An arginine stands out among the leucines, valines and tyrosines on the β-sheet of small ribosomal subunit protein bS6 from Candidatus Amesbacteria. This sheet and its neighbouring loops form the site for a 112-residue nanobody. Every structure and effect on binding described here is a computed estimate, and none has been measured.

Target sequence: MTNKYDLTLVLNAEVKDEVKDKFVDKTEKVLKALDGSVVRTQDMGRKQLAYKIKNQSEGIYLNMQLEMPAASVIQLDKKLSVDKEVLRYLLVKVSE

Starting nanobody: EVQLVESGGGLVQAGGSLRLSCVASGIIDNFDNSAWYRQPPGNERDWVATIFDGDIAYADSVKGRFTVSRDNAKNTLYLQMNSLEPEDTATYYCWDNDNKIWGQGTLVTVSS

Structure prediction before any mutation:
Amino acid sequence: MTNKYDLTLVLNAEVKDEVKDKFVDKTEKVLKALDGSVVRTQDMGRKQLAYKIKNQSEGIYLNMQLEMPAASVIQLDKKLSVDKEVLRYLLVKVSE
Amino acid sequence: EVQLVESGGGLVQAGGSLRLSCVASGIIDNFDNSAWYRQPPGNERDWVATIFDGDIAYADSVKGRFTVSRDNAKNTLYLQMNSLEPEDTATYYCWDNDNKIWGQGTLVTVSS
């Protein structure tokens, strides 16, 4: 039984488009391993951040719709929290 | 205990505008880690906008029409909705990620 989740991400702006695509592919593989899937991805592009980091003031914003069992949420949360490319994320359960 | 209460929903004709409010009772970090979602009738909640420490990202379907703002003195998050379309019909929810809570929702109905 799977639930629906929404994931909003801010990635390091120094991530080139090829690395961004690999991040999306990696996330799809992680979800498959957690008995889930990535249903949809919105790429909102590079956006200014509220403050600079190493003369960079931009981040790459992504929004993903996910499905996975509730038991898999903790594992995904841990993987995202330690990923060096992820500056910020929100993982939100959107199904009842 | 923190609670969120949305208000400002109602019936509006296409092309119209509404401003929604989300008032927090209790301790909240100025809505710096928060979001607006909407749930169309018979569907799951869809992402509308995310607020990250003063940065705001919008879903493509609302970009340019919806604007998020805050009034920290009133502990309130706003969603200004312009150029409303029938497909914007939904119950709108605010989400506080720090406390992992939803508000009760406020219904917006856009008629043609």

Residues are numbered sequentially along each chain, without an antibody numbering scheme. In the starting model, the nanobody's CDR2 reaches from target T8 to the arginine, R88, and to the loop at L49 and A50. Its framework lies against target K4, D6, M44, N63 and V94, and CDR3 meets target L90 and V92. Each mutant carries one or two swaps in the nanobody and is compared with the template, the best design up to that point.

## Mutant 1: F52V

F52V reduces predicted binding. In the template, this CDR2 phenylalanine spreads across target T8, V10, R88, Y89 and L90. Valine reaches only R88, although binder N33 picks up a contact with target L90. Valine is hydrophobic too, so the likely problem is that it is too short to cover the patch.

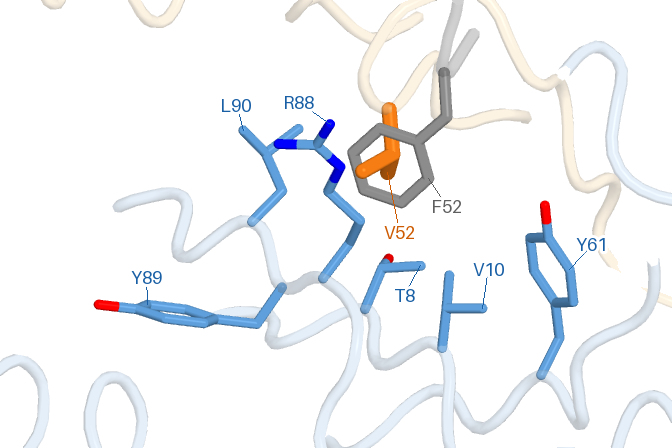
F52V beside target T8, V10, Y61, R88, Y89 and L90, with the old side chain in gray, the new one in orange and target residues in blue. Only one of the repeated predictions is pictured each time, with dashes for its possible hydrogen bonds; only those that persist from model to model count as bonds in the text.

## Mutant 2: T50N/N97D

With T50N/N97D, predicted binding is much weaker. T50 in CDR2 rests against target T8 and hydrogen-bonds to it, while N97 in CDR3 touches target L90. The mutant cannot be placed reliably on the target, so its contacts are unknown. Asparagine may fit less well than a compact, branched threonine, but this pair alone cannot show which swap is responsible.

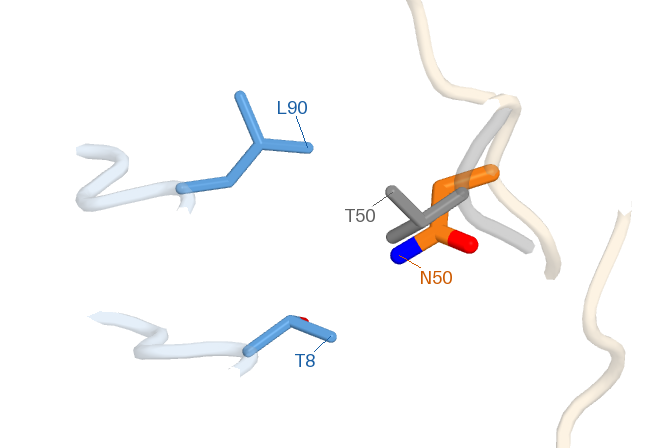
T50N with target T8 and L90.

## Mutant 3: F52S/D55I

F52S/D55I scores far below the template. It removes the broad F52 ring along with D55, a CDR2 residue that lies against target L49 and A50 and hydrogen-bonds to the A50 backbone. No dependable arrangement of the complex emerges. Serine offers little surface and isoleucine has no hydrogen-bonding side chain, so either or both could contribute.

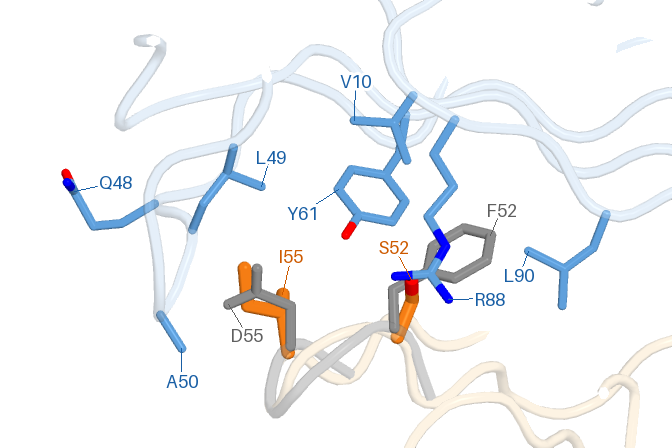
F52S and D55I among target V10, Q48, L49, A50, Y61, R88 and L90.

## Mutant 4: D55V

Computed binding goes down with D55V. Valine keeps the contacts with target L49 and A50 and adds K47 and Y61, but gives up the hydrogen bond to the A50 backbone. An exposed backbone group benefits from a polar partner, and that bond appears to be worth more here than the extra nonpolar contact.

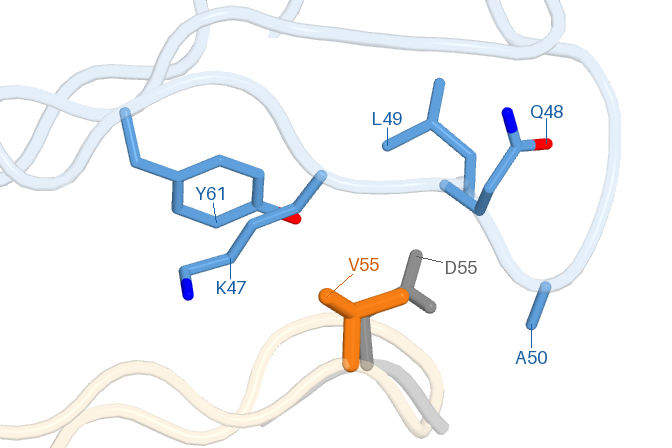
D55V beside target K47, Q48, L49, A50 and Y61.

## Mutant 5: D53Q

D53Q leaves predicted binding essentially unchanged. The CDR2 aspartate forms a salt bridge with target R88. Glutamine replaces this with a neutral hydrogen bond and lies against both R88 and target Y51. The new contacts may offset the lost charge pair, or a salt bridge so close to solvent may contribute little. The template keeps D53.

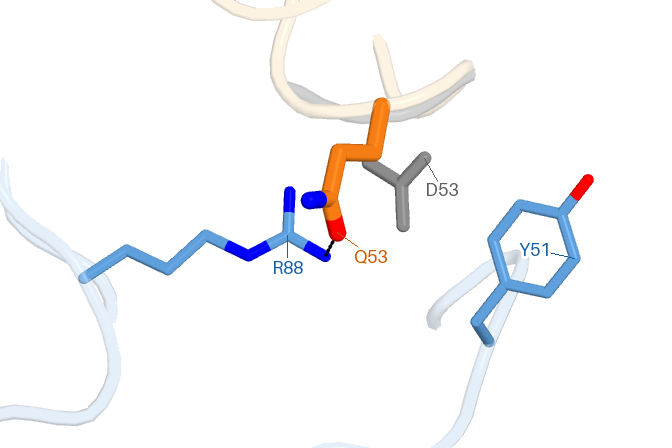
D53Q with target Y51 and R88.

## Mutant 6: A59H

Predicted affinity falls sharply with A59H. The small CDR2 alanine only grazes target Q42, and with histidine the position of the nanobody becomes uncertain. A rigid ring may not fit this spot, though there are no reliable contacts to confirm a clash.

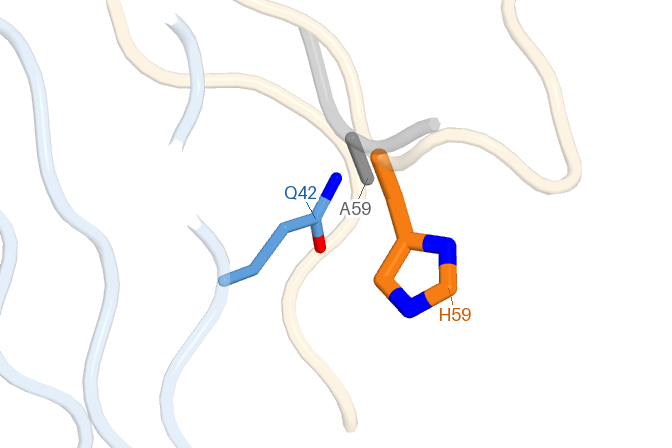
A59H next to target Q42.

## Mutant 7: A57V

A57V improves predicted binding. The CDR2 alanine touches target M44 and Y61, and valine keeps both while extending to target K47. Its two extra methyl groups plausibly fill space between the methionine, the aromatic ring and the aliphatic stem of the lysine, with no side-chain hydrogen bond to give up. This mutant becomes the template.

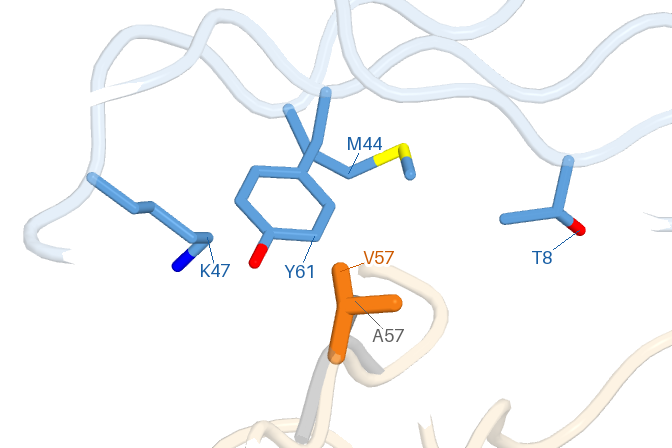
A57V among target T8, M44, K47 and Y61.

## Mutant 8: D53Q/K100L

For D53Q/K100L, predicted binding is weaker. Q53 again trades the salt bridge to target R88 for a hydrogen bond and close contact. K100 in CDR3 brushes target L91, whereas leucine finds no lasting partner. Because D53Q alone was neutral on the earlier template, suspicion falls on K100L or the combination, but so marginal a contact does little to explain the drop.

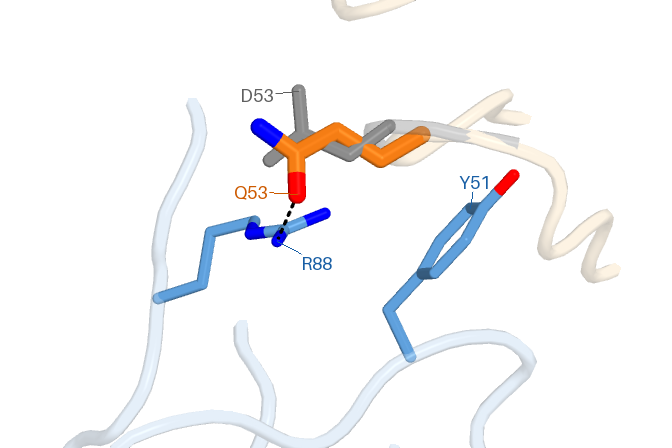
D53Q beside target Y51 and R88.

## Mutant 9: N97D

N97D scores about level with the template and is not kept. Asparagine and aspartate are similar in shape, and both touch target L90, so the added charge seems to be tolerated. This suggests that T50N, alone or in combination, lies behind the loss in mutant 2, although the template has since changed.

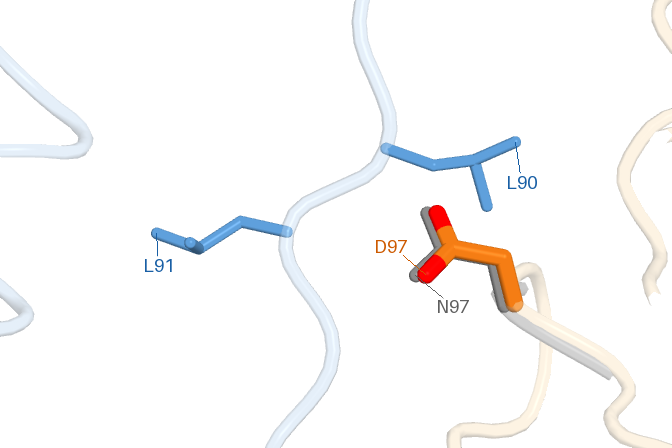
N97D near target L90 and L91.

## Mutant 10: F52H

Computed binding drops steeply with F52H. In the current template, F52 contacts target Y61 as well as T8, V10, R88, Y89 and L90. Histidine retains only R88. Binder N33 also loses a hydrogen bond to target R88, and framework W102 loses contact with target V94. A ring is apparently not enough: like valine, the smaller and more polar imidazole fails to cover this largely nonpolar patch.

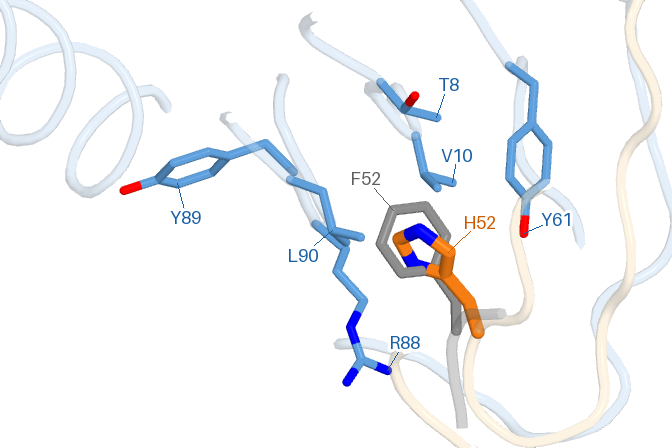
F52H against target T8, V10, Y61, R88, Y89 and L90.

## Mutant 11: N33F

With N33F, predicted affinity rises. The CDR1 asparagine hydrogen-bonds to target R88, while phenylalanine lies against both R88 and target L90. An aromatic face suits the flat guanidinium group and aliphatic stem of an arginine, and it can also shield a leucine from water. That burial probably outweighs the lost hydrogen bond. N33F joins A57V in the template.

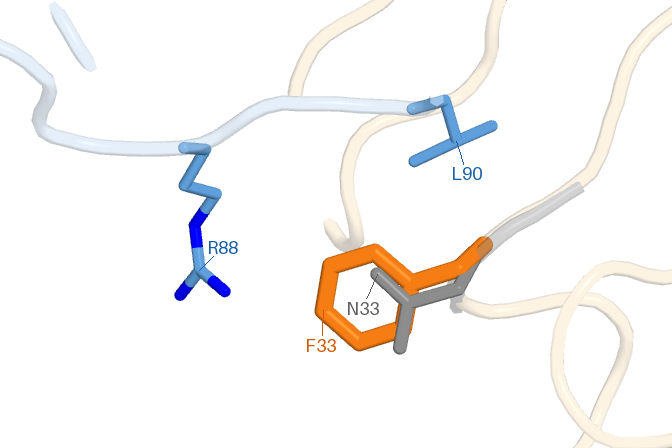
N33F with target R88 and L90.

## Mutant 12: G54D/A59S

G54D/A59S makes predicted binding stronger. Glycine 54 in CDR2 only skims target A50 and Y51, whereas aspartate settles against Y51. A59 has no consistent contact in this template, but serine hydrogen-bonds to target Q42. The backbone of binder D60 also regains a bond to Q42 seen in the starting design. Both swaps give small polar side chains something to engage, and neither can be credited separately. Both are carried forward.

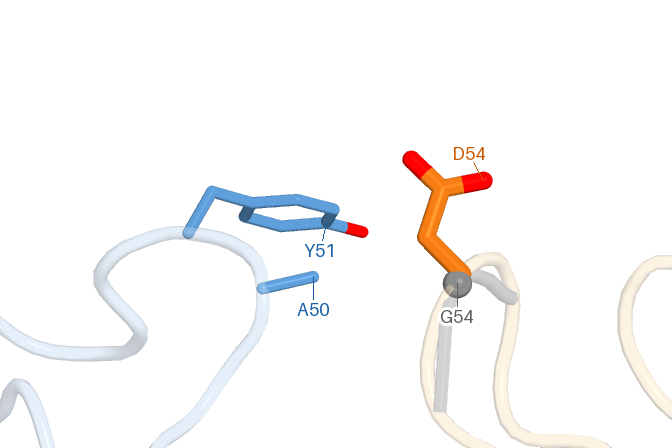
G54D beside target A50 and Y51.

## Mutant 13: S59Q

S59Q makes no appreciable difference to predicted binding. Glutamine preserves the hydrogen bond to target Q42, although the one from the binder's D60 backbone disappears. Since this long, flexible side chain is accepted, the earlier result with histidine may reflect ring shape more than size alone. S59 stays in the template.

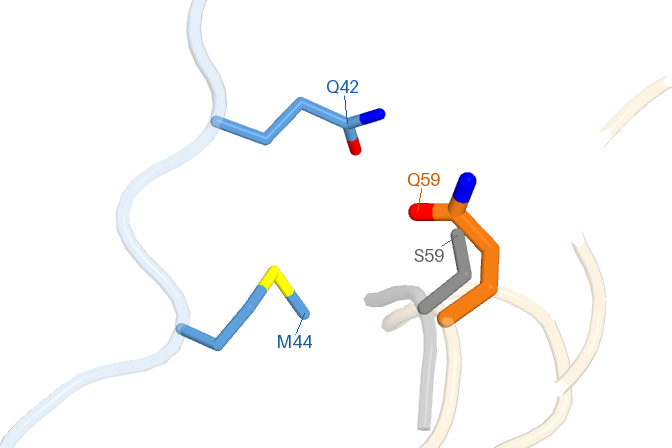
S59Q with target Q42 and M44.

## Mutant 14: D53Q

On this template, D53Q again leaves computed binding about where it was. D53 now touches and hydrogen-bonds to target Y51 instead of pairing with R88. Glutamine lies along target L49, A50 and Y51 and bonds to the backbone of the last two. The nanobody also shifts: its D32 gains contact and a hydrogen bond with target Y51, and its F33 reaches target Y89. In exchange, binder T50 loses its bond to target T8, and binder F52 leaves T8 and Y89. Gains at the loop seem to cancel losses on the sheet, and D53 is retained.

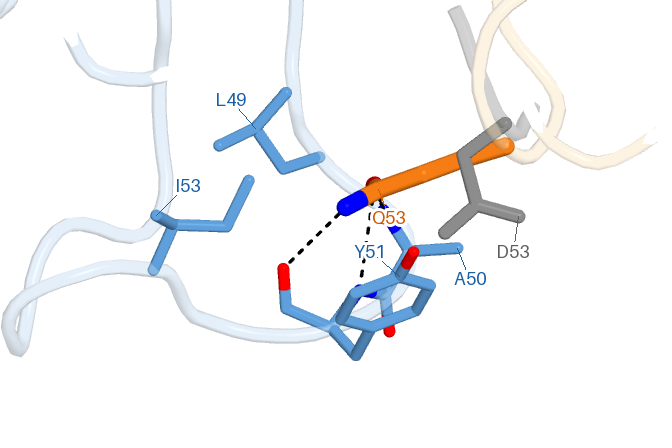
D53Q near target L49, A50, Y51 and I53, with the old binder laid onto the new pose.

## Mutant 15: D54G/I56P

Predicted binding is greatly reduced by D54G/I56P. Returning to glycine removes the contact of D54 with target Y51. I56, also in CDR2, has no regular target partner, and proline makes only a glancing contact with target K47. Proline restricts the backbone and could distort the segment carrying binder D55 and V57, but its effect cannot be separated from the loss of D54.

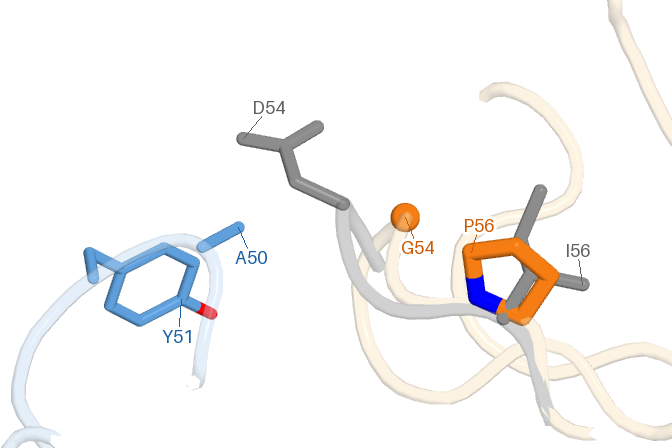
D54G and I56P near target A50 and Y51.

## Mutant 16: F33Y/F52E

F33Y/F52E scores well below the template, by a large margin. Tyrosine at position 33 keeps target L90 but loses R88. Glutamate at position 52 forms a salt bridge with target R88, as does binder D55, yet it abandons target T8, V10, Y61, Y89 and L90. The new charge pairs apparently cannot replace the lost aromatic coverage. This fits the other F52 swaps, though F33Y may share the cost.

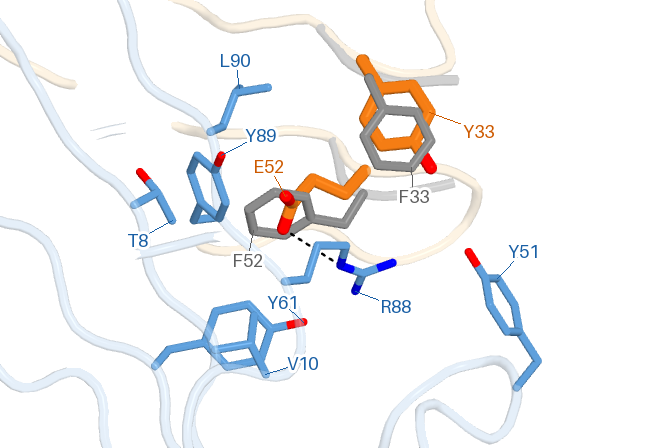
F33Y and F52E among target T8, V10, Y51, Y61, R88, Y89 and L90.

## Mutant 17: W95L

W95L lowers predicted affinity drastically. The CDR3 tryptophan and the leucine both touch target V92, and the only contact lost is between binder F52 and target Y61. The contacts do not account for so large an effect. The broad indole may cover V92 more fully or brace neighbouring binder residues.

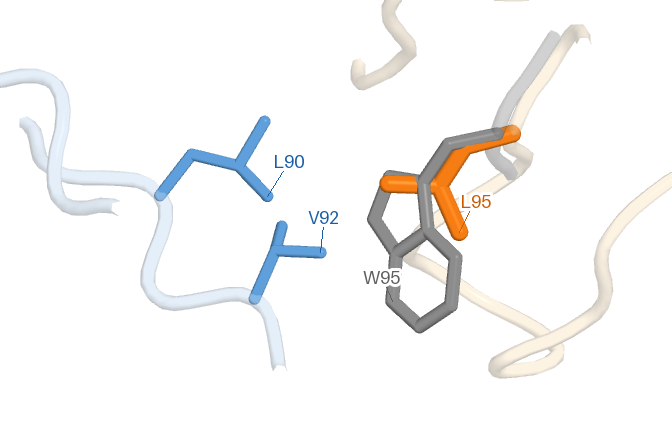
W95L beside target L90 and V92.

## The resulting design

The best design overall is mutant 12, which carries N33F/G54D/A57V/A59S. Its predicted binding is far stronger than that of the starting nanobody, and its interface is modelled with confidence.

Final nanobody: EVQLVESGGGLVQAGGSLRLSCVASGIIDNFDFSAWYRQPPGNERDWVATIFDDDIVYSDSVKGRFTVSRDNAKNTLYLQMNSLEPEDTATYYCWDNDNKIWGQGTLVTVSS

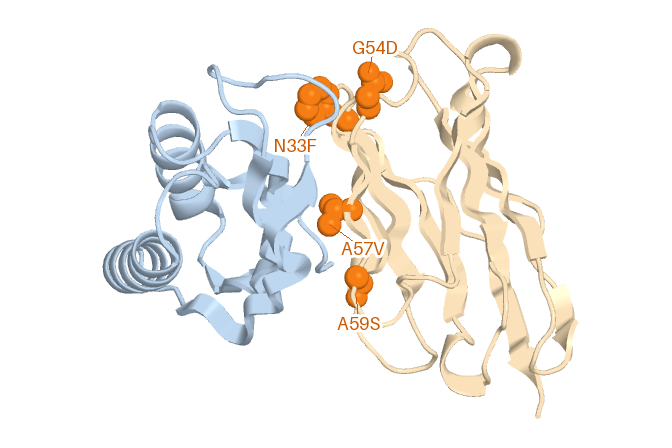
The whole final complex, with the target in pale blue, the binder in pale orange and the side chains that differ from the start as orange spheres.

## What the target wants

The predictions favor broad hydrophobic coverage of the sheet. Binder F52 spans target T8, V10, Y61, R88, Y89 and L90, binder F33 adds a second ring against R88 and L90, and binder W95 covers target V92. A modest branched side chain, V57, suits target M44 and Y61. The framework extends the interface, with binder Y37 hydrogen-bonded to target D6, E44 paired with target K4, W47 against target M44 and N63, and W102 over target V92 and V94. These framework positions are not varied, so their individual importance is untested.

Around this core, the predictions favor well-placed polar groups: binder D55 at the target's A50 backbone, T50 at target T8, and, as a pair, D54 at target Y51 and S59 at target Q42. Glutamine is tolerated at binder positions 53 and 59, and aspartate at 97.

The models disfavor smaller or more polar residues at binder position 52, leucine at 95, histidine at 59 and valine at 55. T50N, I56P and K100L are suspect, though each appears only alongside another swap. Target R88 does not seem to need an acidic partner, and it is predicted to be well served by aromatic rings that also cover its nonpolar neighbours.